Biochemist: What is the target, and where is the site?

Structural biologist: It is a Planctomycetia protein containing an Activator of Hsp90 ATPase homologue 1/2-like C-terminal domain. The site is a largely hydrophobic helical stretch and the loops around it.

Biochemist: The target sequence is MVARKPITIRKERYYPHPPEDVWAAITDPHALAEWLEPNNHQPVVGHKFEFRCDPGLCGSGITECEVLEADAPKRLVWSWAHVPKEESHPRPAPMIITWTLTPQDEGTLLILEHTGAENVDWLTRNMMRIGWGYMLKKMVPRVLGHVESGVFRCGAIPIEKRYYTCKTIPDKYVR

The starting minibinder, 64 residues long, is MKKSFMSDDQVKEEVEKLLAGIDEDDEEEKFKKLIEFKIKNFSDEDIKSNNDFPFDSFLDFLKE

Modelled complex:
Amino acid sequence: MVARKPITIRKERYYPHPPEDVWAAITDPHALAEWLEPNNHQPVVGHKFEFRCDPGLCGSGITECEVLEADAPKRLVWSWAHVPKEESHPRPAPMIITWTLTPQDEGTLLILEHTGAENVDWLTRNMMRIGWGYMLKKMVPRVLGHVESGVFRCGAIPIEKRYYTCKTIPDKYVR
Amino acid sequence: MKKSFMSDDQVKEEVEKLLAGIDEDDEEEKFKKLIEFKIKNFSDEDIKSNNDFPFDSFLDFLKE
């Protein structure tokens, strides 16, 4: 086994929305389902949850997670482990997603840090870097337009406008 | 396993050439190029073994 130099994917975006609204966008499982993936997230330390979508060419569609920190509306930390499509394929070491929300003027500076990216190849980690950037730039603002006083109202991104399909996932996941 | 001919450094070099001239803010075009590169240069088995983000669904999303 070869020790790898640590690599962190870092994204930073300003949103003209208060921290409690940005918090709702990244914690409410219905909001997450619209801009990211179907899930059973709750922002409670120790809560184990999953992101689920239909399997694709490049993945099983399953990401196993746990809430490691939840200090509303400032900080949210997830463990993040992709499940291999084939049981015979090795599992990568778990990664960590850290969300930091800082009030700035009348809005919020969001910082996403995805640590452990050295555990995947260069191409995969750069696809992840671009994907996070796209979601934070294009999709999260649409969800934020449906948050009032920390409460998300469904219907920001219709199912046909989401990047995933979810025909085969169990009903216990919010979609 | 990776294809026999490309290390991470070789992939990086080829992808940097591929993305040259694409607007830094054009994530859609960059992502399309990376997906196409991955499909063209890696076997289905290599793709499955890396336990990736669901890139094929994301590619379909971007095509619409």

What are we comparing?

Structural biologist: Structures and binding changes alike are computed, not measured, and reflect a model's assessment of each interface. Each candidate is made from the running best and compared with it.

Biochemist: What does E64→Y do?

Structural biologist: It is predicted to be harmless, with no real gain, so the starting design stays. The binder's last residue only grazes target E160. The pose shifts, but tyrosine merely brushes target C58 instead.

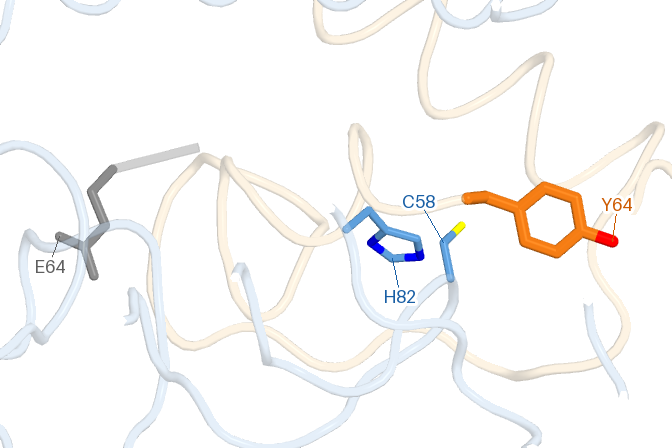
E64→Y near target C58 and H82, with the old side chain gray, the new one orange and target residues blue. Dashes in these pictures mark polar contacts in a single prediction; the discussion ignores those that don't recur across predictions.

Biochemist: And I35→A, in helix 2?

Structural biologist: Predicted affinity rises sharply, making this the running best. Isoleucine rests against target M127, whereas alanine hardly reaches it. Binder K38 trades its own M127 contact for a hydrogen bond to target T124. The smaller side chain may let the helix settle better.

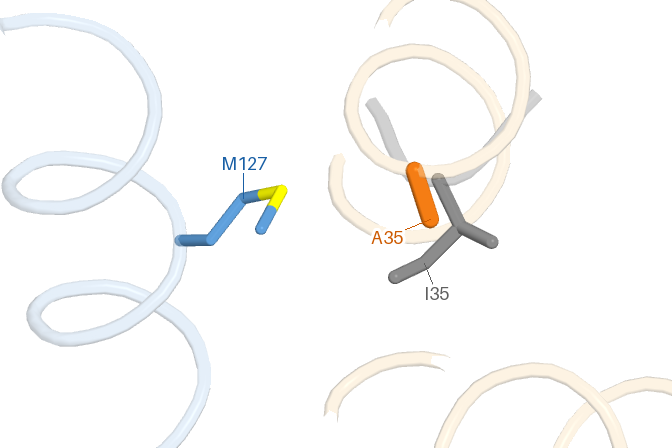
I35→A beside target M127.

Biochemist: What about S49→H + D52→Q?

Structural biologist: Predicted binding is weaker. In helix 3, serine lies against target H89, which histidine only skims. In the following loop, aspartate contacts target C58 and T124, while glutamine makes only glancing contacts. Both larger residues seem to fit loosely, and either could be responsible.

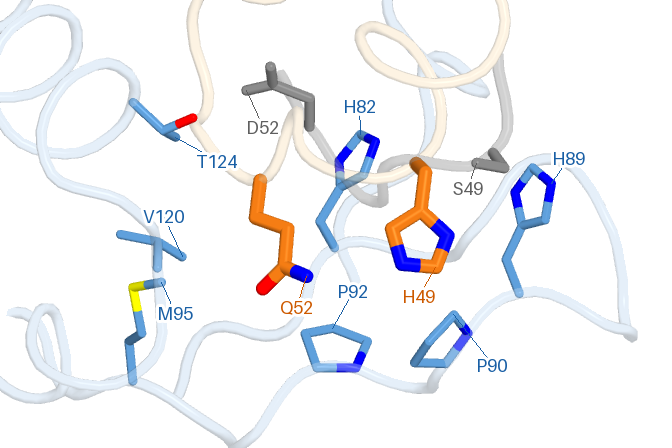
S49→H + D52→Q among target H82, H89, P90 and T124.

Biochemist: How does D60→N + F61→R fare in helix 4?

Structural biologist: It comes out behind in the prediction, with a shifted pose. Position 60, previously without a steady contact, hydrogen-bonds to the backbone of target D54. Arginine keeps phenylalanine's contact with target Y163 and bonds to the R162 backbone, but loses Y134. The new bonds may not repay the lost aromatic packing.

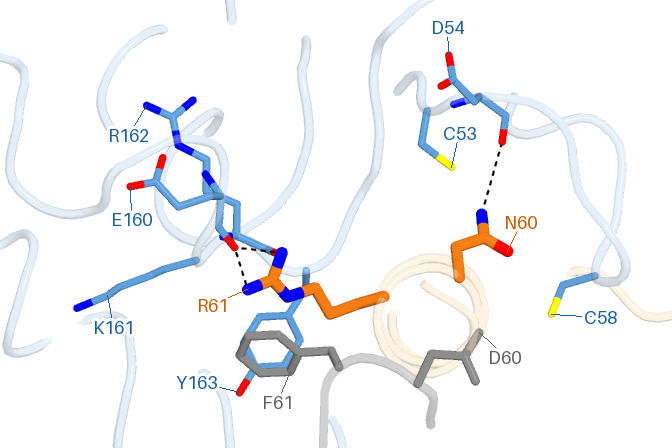
D60→N + F61→R near target D54, R162 and Y163.

Biochemist: Take E27→D + F31→V, both in helix 2.

Structural biologist: Predicted affinity is far lower, and the model cannot place the binder reliably. In the running best, E27 lies against target I130 and G133 and forms a salt bridge with K137, while F31 covers target M127 and I130. Shorter side chains may fall short of these partners.

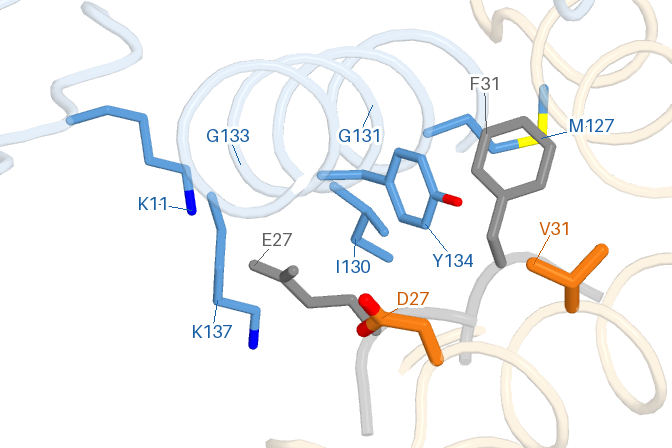
E27→D + F31→V laid onto the earlier pose, near target M127, I130 and K137.

Biochemist: And V15→E + E27→D?

Structural biologist: Predicted binding is much weaker, again without a dependable pose. V15, in helix 1, normally sits against target W122, where a carboxylate would probably be unwelcome. E27→D is common to both pairs, which makes it suspect, but it is never seen alone.

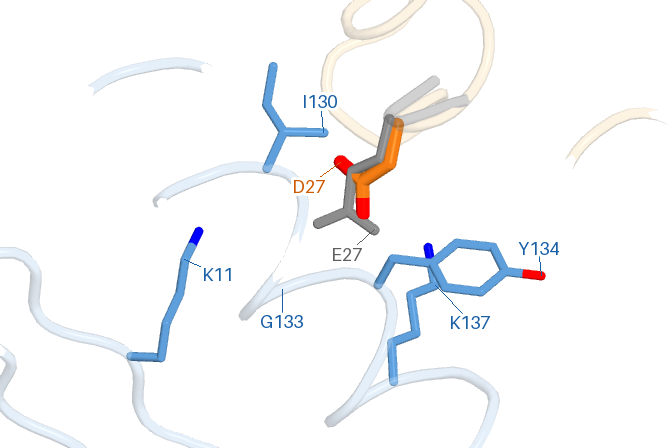
E27→D near target I130, Y134 and K137.

Biochemist: What happens with K12→F?

Structural biologist: It is predicted to be very harmful, leaving the binder's placement uncertain. This helix 1 lysine lies against target W122. Its flexible chain can follow the ring while keeping its charge in water, something a rigid phenyl group presumably cannot match.

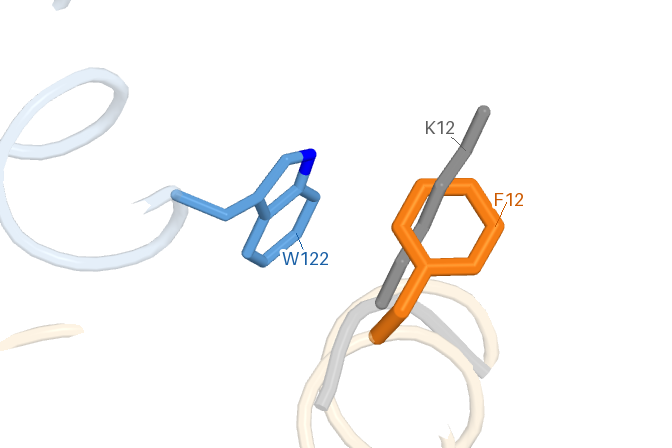
K12→F beside target W122.

Biochemist: How about K48→E + D52→L?

Structural biologist: Predicted affinity is higher, and the pair joins the running best. In helix 3, lysine only brushes target K85 and H89, while glutamate hydrogen-bonds to H89 and the K85 backbone. Leucine at 52 leaves target C58, nestles among M95, V120, T124 and M128, and makes a backbone hydrogen bond to W80. An acid near a lysine and a nonpolar residue in a greasy pocket both make sense, but their contributions cannot be separated.

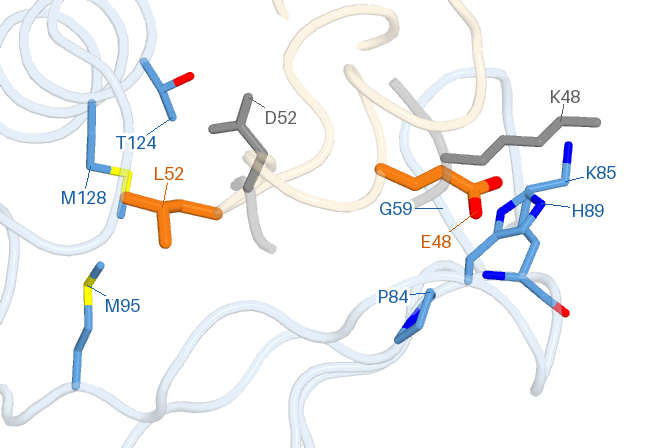
K48→E + D52→L among target K85, H89, M95, T124 and M128.

Biochemist: What does L52→P + F61→W give?

Structural biologist: Predicted affinity falls steeply. Proline retains leucine's contacts, but tryptophan keeps only target Y163, losing Y134 and R162. Binder D8 also loses its hold on target W122 and R125. A stiffer loop or an oversized ring could be unsettling the interface.

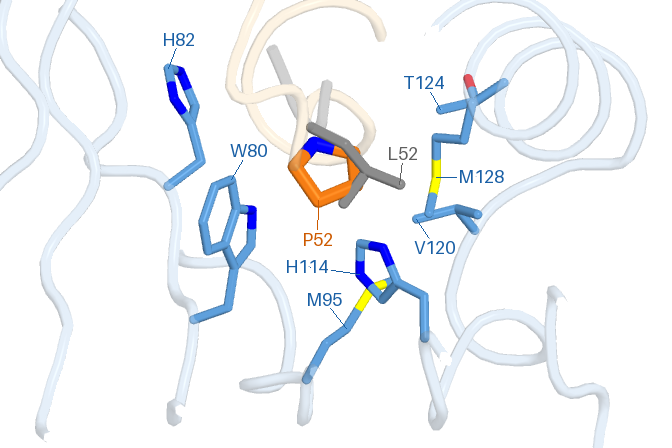
L52→P among target W80, M95, V120, T124 and M128.

Biochemist: And M6→L + F58→L?

Structural biologist: This candidate comes out ahead in the prediction and becomes the running best. Loop position 6 has no steady target contact either way. In helix 4, leucine touches the same target residues as phenylalanine: Y134, M135 and Y163. Elsewhere, binder D25 gains a backbone hydrogen bond to target K137, while D8 loses its salt bridge to target R125. The contacts do not clearly explain the gain or assign it to either mutation.

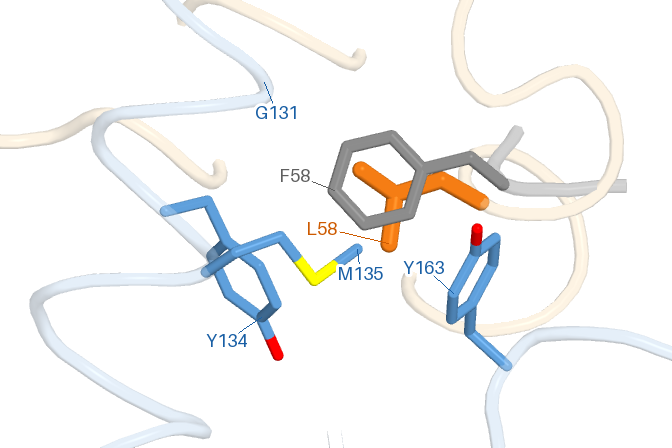
F58→L against target Y134, M135 and Y163.

Biochemist: What about F61→R alone?

Structural biologist: Predicted affinity is lower. Phenylalanine now contacts target M139, K161, R162 and Y163. Arginine keeps only Y163 and brings its positive charge close to target R142. Lost packing and repulsion are both plausible costs.

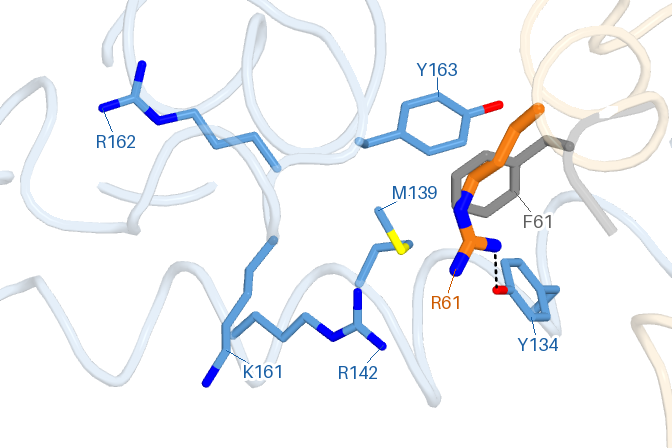
F61→R near target M139, R142, R162 and Y163.

Biochemist: How does F53→P fare?

Structural biologist: It falls far behind in the prediction. This loop phenylalanine spans target L57 and M127, while proline contacts M128 instead. The pose shifts, and binder D8 loses target W122. Proline removes a broad ring and constrains the backbone, either of which may matter.

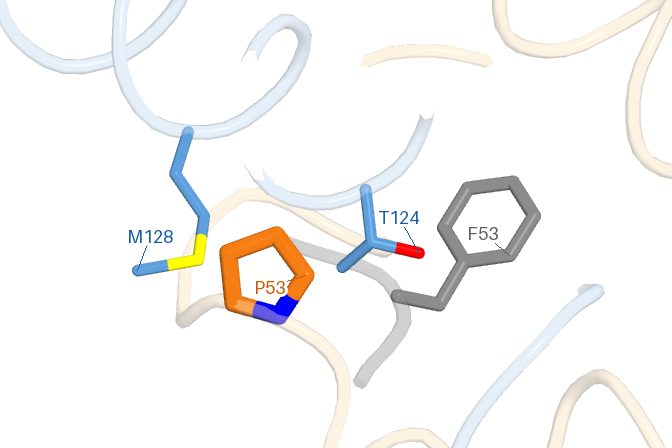
F53→P near target T124 and M128.

Biochemist: And K38→R + D60→N?

Structural biologist: Predicted binding is far weaker. In helix 2, arginine preserves lysine's packing against target L123 and M127 but drops the hydrogen bond to T124. Asparagine at 60 gains only faint contact with target G56 and L57.

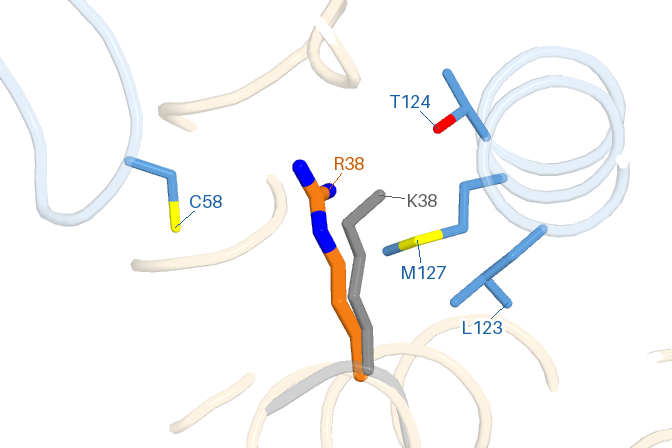
K38→R near target L123, T124 and M127.

Biochemist: What does K38→R do by itself?

Structural biologist: Predicted affinity falls, though less than with the pair, suggesting that D60→N adds to the cost. The bond to target T124 again disappears, and binder L34 loses target I130. Charge is unchanged, so lysine's smaller tip probably fits better here.

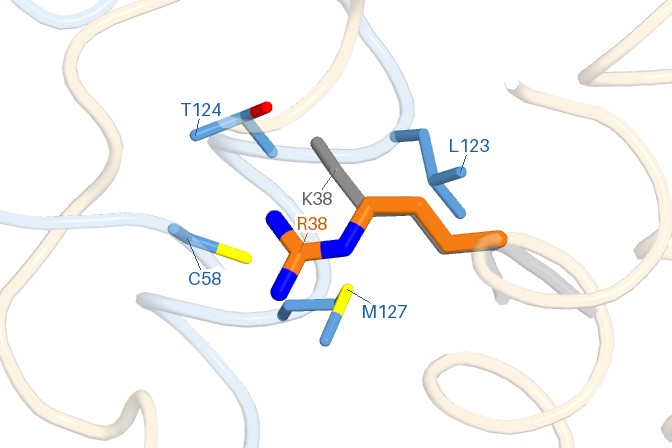
K38→R alone, beside target L123, T124 and M127.

Biochemist: What about D56→G, in the loop before helix 4?

Structural biologist: The mutation is predicted to be harmful. Aspartate hydrogen-bonds to the backbone of target L57, while glycine scarcely touches C58, and the pose shifts. Losing that tether and loosening the loop could both contribute.

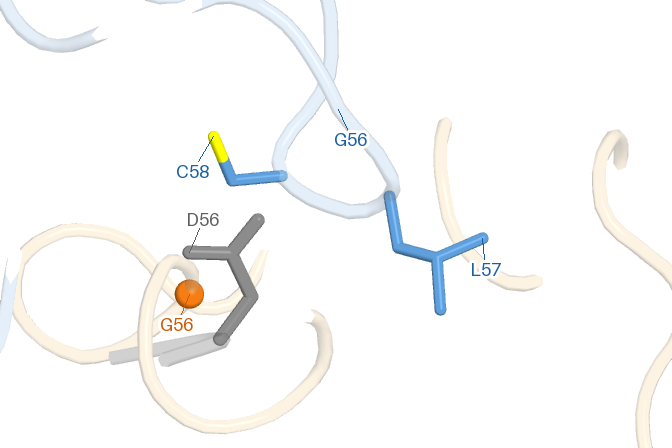
D56→G beside target G56, L57 and C58.

Biochemist: And V11→T + F53→P?

Structural biologist: Predicted affinity is much lower. In helix 1, valine contacts target W122 and L123, but the more polar threonine keeps only W122. Proline again gives up target L57 and M127, now just grazing T63 and W80. F53→P alone already causes a large predicted loss, so threonine's effect is unclear.

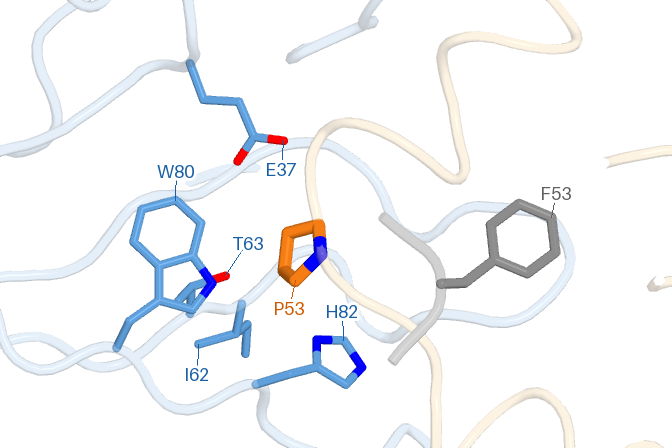
F53→P near target T63, W80 and H82.

Biochemist: How about K12→I + V15→I?

Structural biologist: Predicted binding weakens greatly. Both positions still touch target W122, and I15 adds L123, but binder D8 loses its packing and hydrogen bond with W122. Two isoleucines may alter how helix 1 sits against the ring, though neither can be singled out.

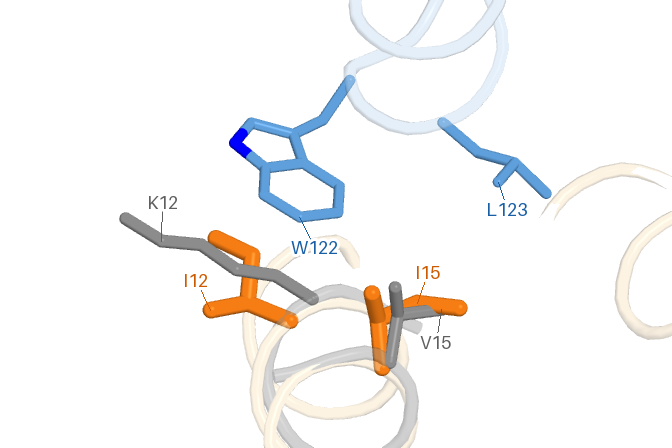
K12→I + V15→I against target W122 and L123.

Biochemist: Which design is best overall?

Structural biologist: The one carrying M6→L + I35→A + K48→E + D52→L + F58→L. Its predicted binding is far stronger than the starting design's, and its interface is modelled with confidence.

Its sequence is MKKSFLSDDQVKEEVEKLLAGIDEDDEEEKFKKLAEFKIKNFSDEDIESNNLFPFDSLLDFLKE

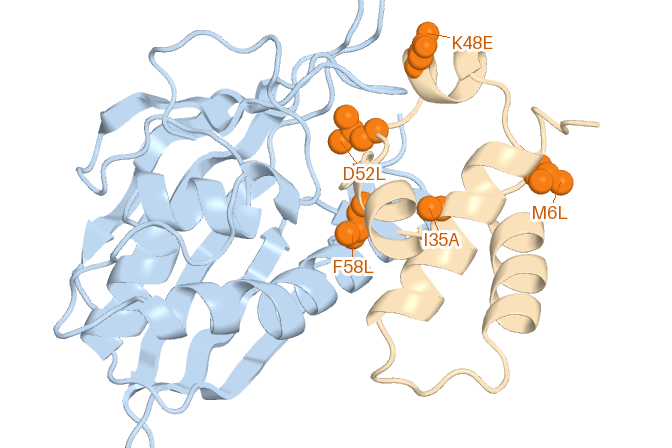
The final complex, with the target pale blue, the binder pale orange and side chains that differ from the start as orange spheres.

Biochemist: So what does this target want from a binder?

Structural biologist: The predictions favor nonpolar surfaces that fit closely. Binder V11, V15 and the chain of K12 surround target W122, with D8 bonding to its backbone. Binder F31, L34 and F53 cover the patch around target M127 and I130, with a small alanine at 35. Binder L58 and F61 meet the region around target Y163.

Polar contacts border these patches: binder K38 with target T124, D56 with the target L57 backbone, and E27 and E48 with target K137 and K85. Glutamate at 48 and leucine at 52 are favored as a pair, as are leucines at 6 and 58.

The predictions argue against phenylalanine at 12, arginine at 38 or 61, proline at 53 and glycine at 56. Shortening E27 and enlarging V15 or F61 also look risky, though that evidence comes only from paired mutations.